Substitutions in a nanobody against a Motilimonas zinc ribbon protein

The target was a zinc ribbon domain-containing protein from Motilimonas.

Target sequence: MKALACPSCNEQMNYLGKFTYHCEPCDKTYQAQVHCNQCGERLELLKACGAVDFFCNSCNEMKSKSSADYRLTELSQ

Starting nanobody, numbered sequentially along the chain: DVQLVESGGGSVQAGGSLRLSCAASGRTVSDLTMAWFRQAPGKEREFVVAIIWGLGYTSYADSVKGRFTISVDNAKDTVYLQMNSLKPEDTAVYYCAADDYISRRAEDYRYWGLGTQVTVSS

Every structure and outcome described here came from a model's prediction, and none from an experiment.

The first trial made the substitution L32Y in the binder's CDR1, where Leu32 had no lasting contact with the target. Under this variant, interaction was predicted to be favoured, and it became the parent sequence. Tyr32 made no steady contact either, but binder Trp53 gained a backbone hydrogen bond to target Lys18, suggesting an indirect effect on loop position.

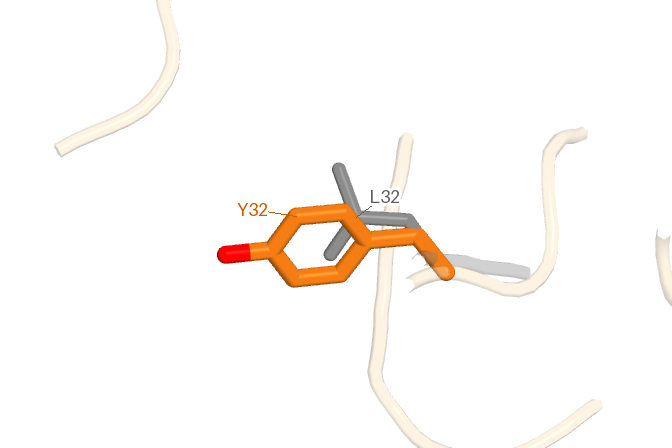
L32Y, with the old side chain gray and the new one orange; target residues, blue in close-ups, were too distant to be drawn. Each close-up shows one of several predicted models, with close polar atoms joined by dashes; some don't hold up in repeat predictions, and the text doesn't count them.

The second trial combined S30N and Y101H. Binder Ser30 had made a backbone hydrogen bond to target Lys18, while Tyr101 in CDR3 lay against target Phe19, Gln31, Gln33 and Arg42 and hydrogen-bonded to the Val34 backbone. Our model estimated that the pair diminished binding, and it was dropped. No reliable pose emerged to show which substitution was responsible.

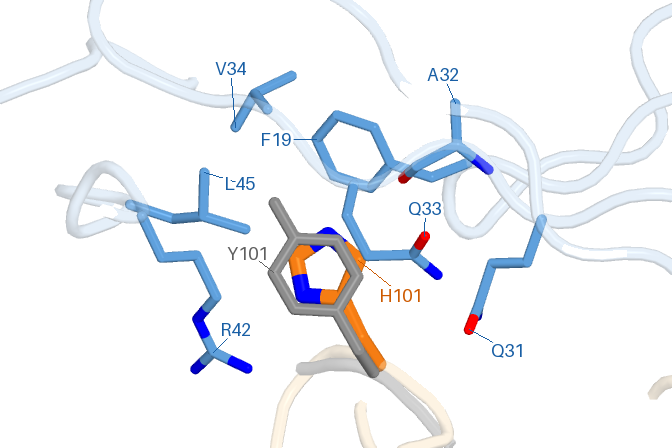
Y101H among target Phe19, Gln31, Gln33, Val34 and Arg42.

S30L alone then replaced the serine bonded to target Lys18. With this substitution, predicted binding held about steady, and the parent sequence stayed. Leu30 made the same bond, presumably because a main-chain contact asks little of the side chain.

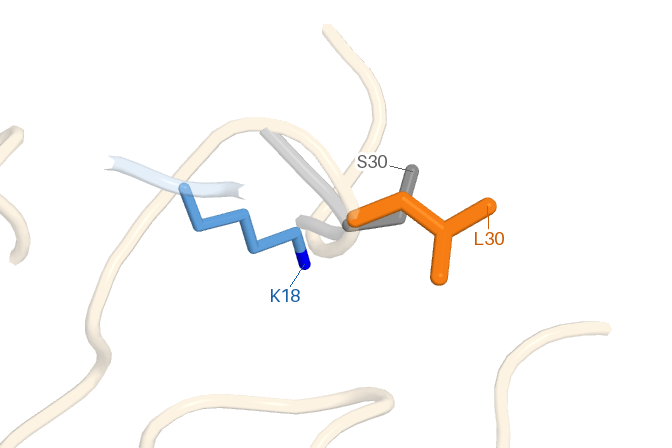
S30L beside target Lys18.

D99P and Y101N together replaced the CDR3 aspartate that formed a salt bridge with target Arg42 and the tyrosine lying against target Phe19. The computed result was a large regression from the parent sequence, with no dependable pose. Losing the charge, losing the ring or constraining the loop with proline could each have contributed.

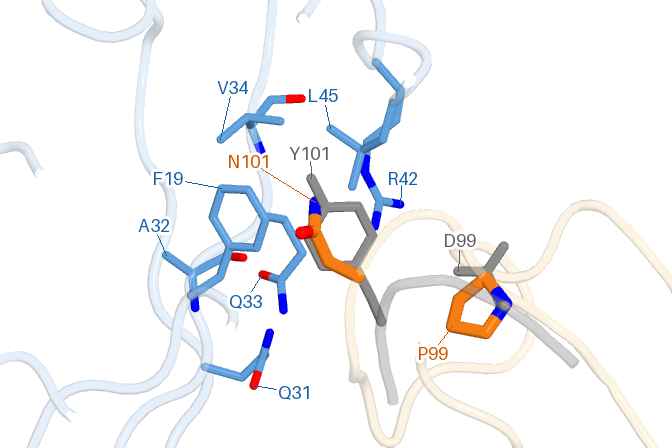
D99P and Y101N with target Phe19, Gln31, Gln33 and Arg42.

The next trial paired Y101F, which removed that tyrosine's hydroxyl, with S103F, at a CDR3 serine lacking any steady contact. Interaction was predicted to be favoured, and both substitutions were carried forward. Phe101 gave up the hydrogen bond and packed against target Phe19, Gln31, Ala32, Gln33, Val34 and Leu45, while Phe103 covered target Gln33 and Arg42. Binder Thr58 also gained a main-chain hydrogen bond with target Ser76. Broader nonpolar packing probably helped, although this trial did not separate the two substitutions.

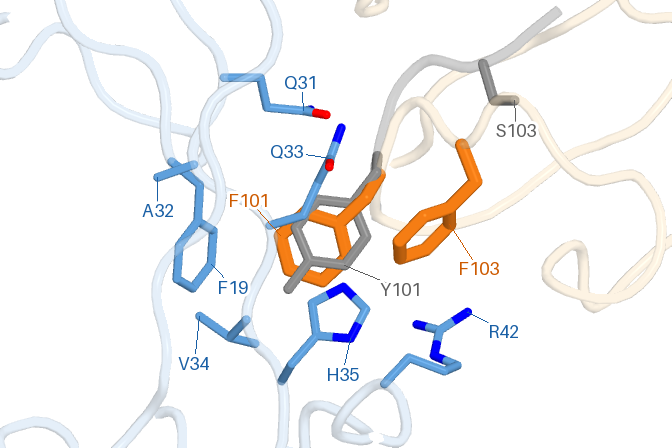
Y101F and S103F with target Phe19, Gln31, Gln33, Val34 and Arg42.

D31A and I102L followed. Binder Asp31 had only grazed target Lys47, whereas Ile102 rested on target Gln31 and made backbone hydrogen bonds to Gln31 and Gln33. Our model estimated that the pair greatly boosted binding, and both entered the parent sequence. Ala31 brushed target Lys18 and Lys47, and Leu102 kept the backbone bonds without the packing. These contacts did not explain so large a gain.

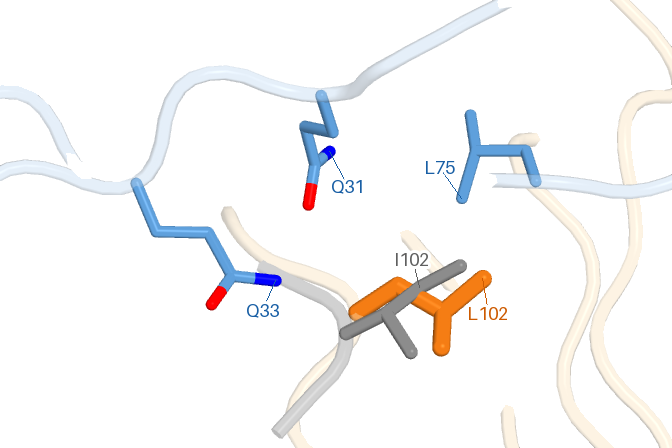
I102L with target Gln31, Gln33 and Leu75.

F101Q put an amide in place of the ring that touched target Phe19, Gln31, Gln33, Val34 and Leu45. Once it was introduced, predicted binding loosened, and Phe101 was retained. Gln101 hydrogen-bonded to the backbone of target Val34 and Leu43 but packed only against Gln33 and Leu45. The polar bonds apparently did not repay the lost nonpolar contact.

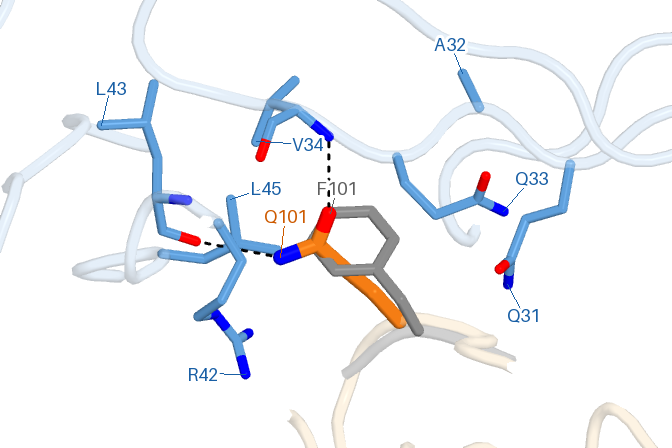
F101Q with target Gln33, Val34, Leu43 and Leu45.

F103Y added a hydroxyl to the binder ring lying on target Gln33 and Arg42. The prediction was a regression from the parent sequence. Tyr103 kept that packing and gained a hydrogen bond to target His35, so the contacts offered no clear cause. Stripping water from the hydroxyl may have cost more than the bond returned.

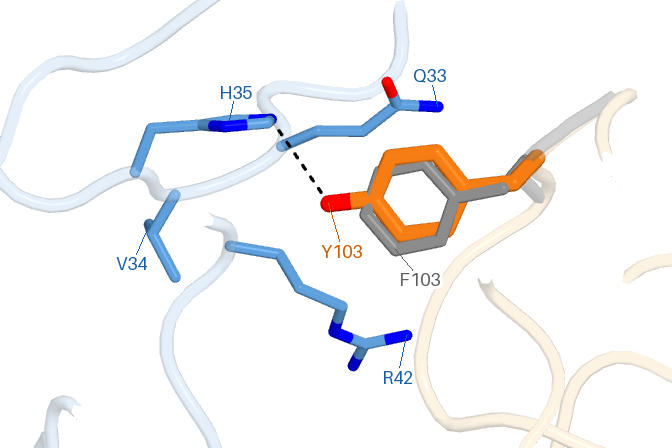
F103Y with target Gln33, His35 and Arg42.

T58A shortened the CDR2 threonine whose backbone paired with that of target Ser76. Under this variant, interaction was predicted to be disfavoured, and it was set aside. The backbone bond survived, but neighbouring Tyr57 lost contact with target Thr20, so the threonine side chain may have helped to position the loop.

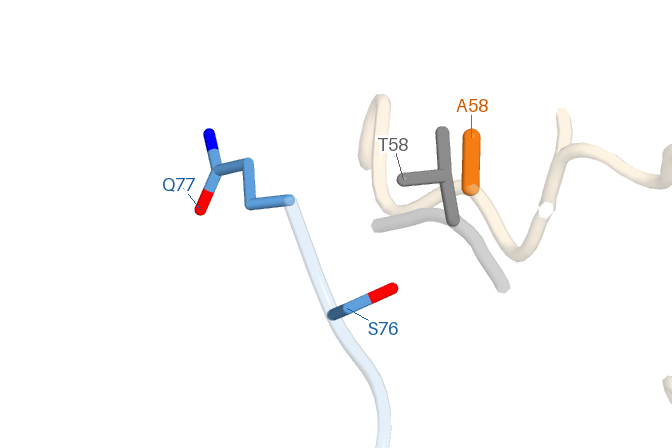
T58A beside target Ser76 and Gln77.

Y57Q replaced the CDR2 ring that spread across target Leu16, Thr20, Thr29, Leu75 and Gln77. Our model estimated that it sharply diminished binding, and Tyr57 stayed. Gln57 reached only Thr29. The bond from binder Thr58 to target Ser76 also disappeared, as did the salt bridge from binder Arg110 to target Glu44. A broad ring seemed necessary to span this patch and steady the surrounding interface.

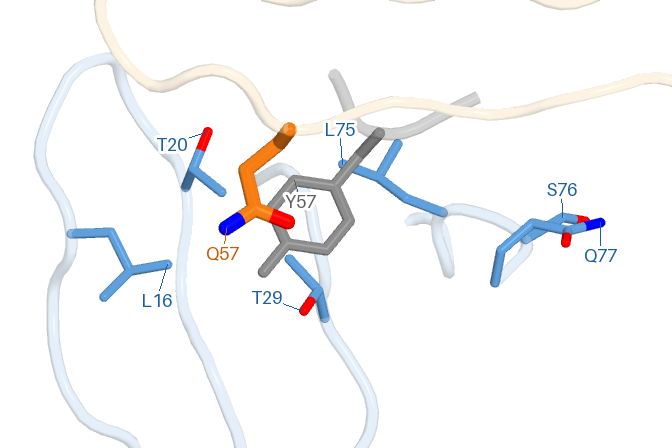
Y57Q with target Leu16, Thr20, Thr29, Leu75 and Gln77.

F101Y and R110K altered the ring beside target Val34 and Leu45 and the CDR3 arginine paired with target Glu44. Introducing them gave much looser predicted binding, and neither was kept. Tyr101 no longer packed against Val34 or Leu45, and Lys110, though still positive, found no stable partner. Either loss could have mattered.

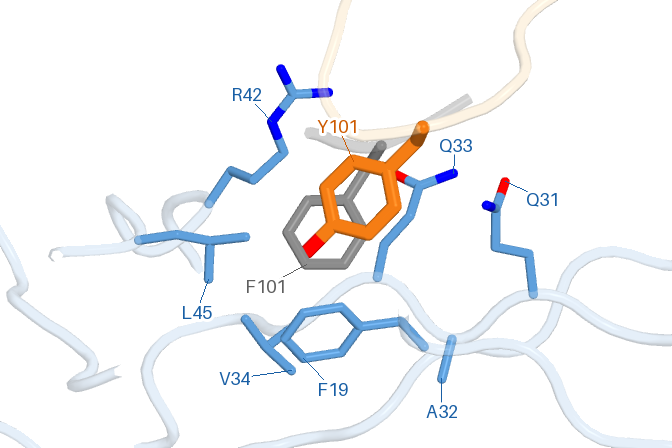
F101Y with target Phe19, Gln31, Gln33, Val34 and Leu45.

D108N neutralised a CDR3 aspartate that made a backbone hydrogen bond to target Arg42. The variant was computed to fall far behind the parent sequence. Asn108 preserved the bond, while binder Tyr57 came away from target Leu16, Thr20 and Gln77. Negative charge near Arg42 plausibly helped to orient the binder even without a direct salt bridge.

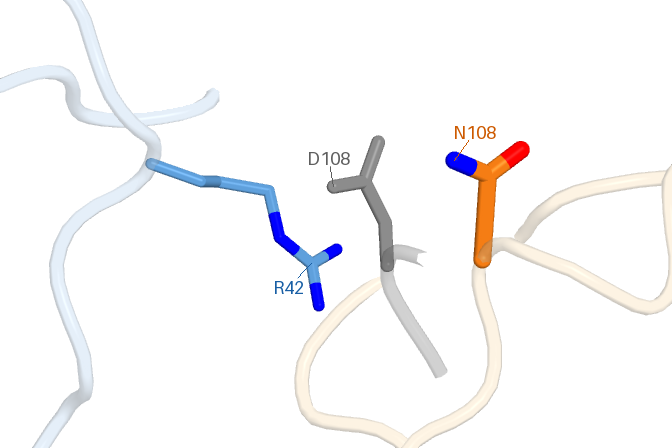
D108N beside target Arg42.

T58H and R110Y changed the binder residues paired with target Ser76 and Glu44, respectively. Interaction was predicted to be strongly disfavoured, and the pair was discarded. His58 kept the backbone bond and leaned on target Ser76 and Gln77, but Tyr110 merely skimmed target Arg42. The missing salt bridge was a possible cause, though its effect was not isolated.

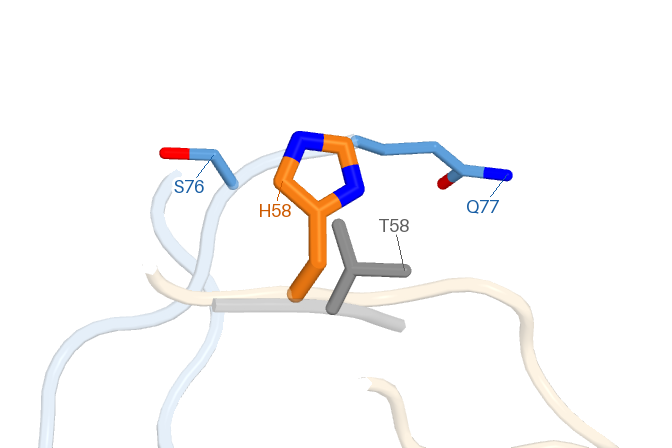
T58H beside target Ser76 and Gln77.

F101Y was next made alone, at the ring touching target Phe19, Gln31, Gln33, Val34 and Leu45. Our model estimated that it greatly diminished binding, so phenylalanine remained. Tyr101 regained its hydrogen bond to the Val34 backbone and its contact with target Arg42, but lost packing against Val34 and Leu45, and binder Tyr57 and Thr58 lost contacts too. As with glutamine, satisfying a polar group here appeared to compete with close packing.

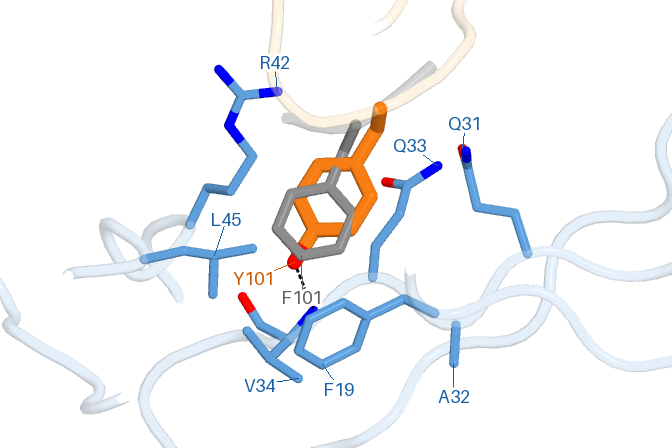
F101Y with target Phe19, Val34, Arg42 and Leu45.

F101I and F103L exchanged the CDR3 rings on either side of target Gln33 for aliphatic side chains. With both introduced, modelled binding was far looser, and the parent sequence stood. The model gave no trustworthy pose, but the result suggested that hydrophobicity alone was insufficient in at least one of these positions.

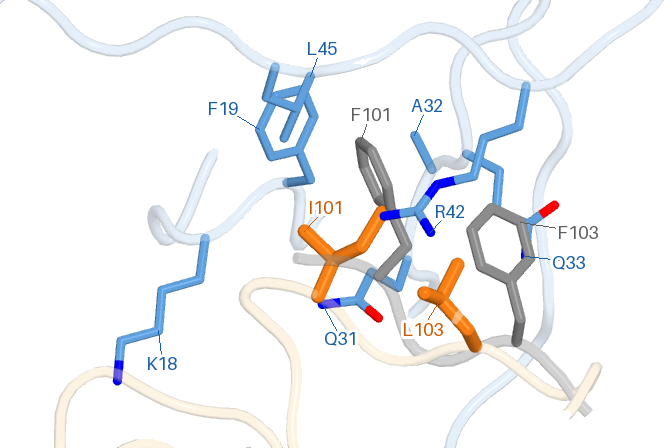
F101I and F103L with target Phe19, Gln33, Arg42 and Leu45.

T58I placed a larger, nonpolar branched side chain on the binder residue bonded to target Ser76. The prediction was a steep regression from the parent sequence. Ile58 had no persistent target contact, and binder Tyr57 lost its packing against target Leu16, Thr20 and Gln77. Since alanine had also fared worse, threonine's particular size and hydroxyl probably suited this loop.

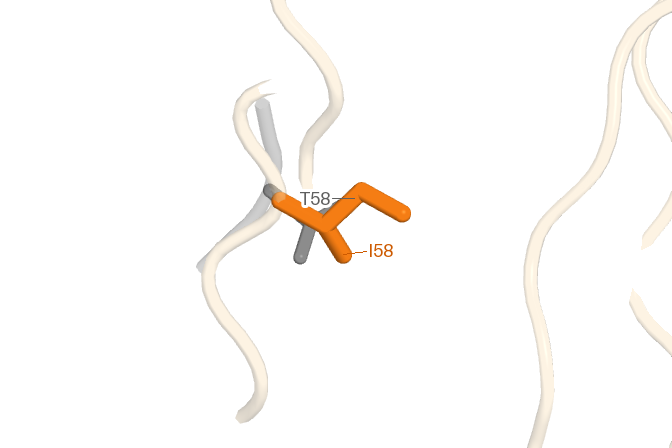
T58I, with the old binder laid onto the new pose and no target residue near enough to draw.

F103P and D108L removed the ring covering target Gln33 and Arg42 and the acidic side chain near that arginine. Under this variant, interaction was predicted to be heavily disfavoured, and it was not kept. Pro103 scarcely reached Arg42, Leu108 retained its backbone bond, and binder Leu102 lost its bond to target Gln33. Lost packing, lost charge and loop distortion were all plausible causes.

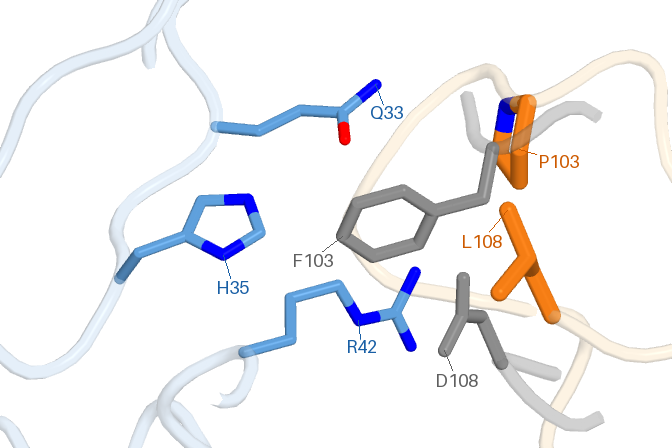
F103P and D108L with target Gln33, His35 and Arg42.

The best design overall came from the sixth trial and carried D31A, L32Y, Y101F, I102L and S103F. It was predicted to bind far better than the starting nanobody, with a confidently modelled interface.

Final sequence: DVQLVESGGGSVQAGGSLRLSCAASGRTVSAYTMAWFRQAPGKEREFVVAIIWGLGYTSYADSVKGRFTISVDNAKDTVYLQMNSLKPEDTAVYYCAADDFLFRRAEDYRYWGLGTQVTVSS

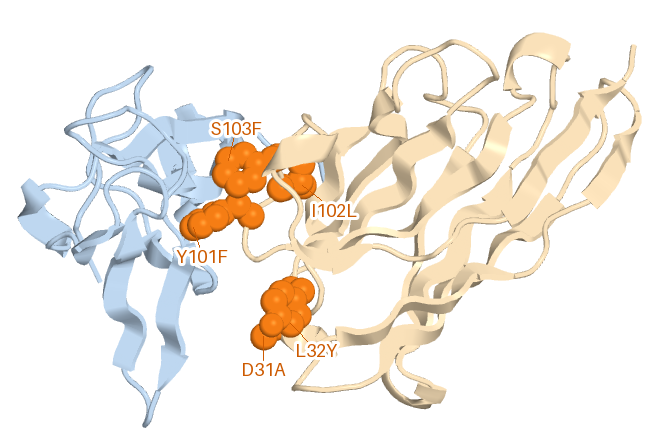
The final complex, with the target pale blue, the binder pale orange and the side chains that differ from the start as orange spheres.

The predictions favoured aromatic packing from CDR2 and CDR3: tyrosine at binder position 57 across target Leu16, Thr20 and Leu75, phenylalanine at 101 against target Phe19, Val34 and Leu45, and phenylalanine at 103 over target Gln33 and Arg42. They also favoured binder Thr58 beside target Ser76, an acidic Asp108 near target Arg42, and, for less evident reasons, binder Tyr32 and the pair Ala31 and Leu102. The preferred design held salt bridges from binder Asp99, Asp100 and Arg110 to target Arg42, Lys47 and Glu44, respectively, although none was tested alone. Binder position 30 tolerated leucine. The substitutions to avoid were those that put polar groups at 101 or 103, removed the rings, replaced Thr58 or neutralised Asp108, even when they preserved or added a hydrogen bond.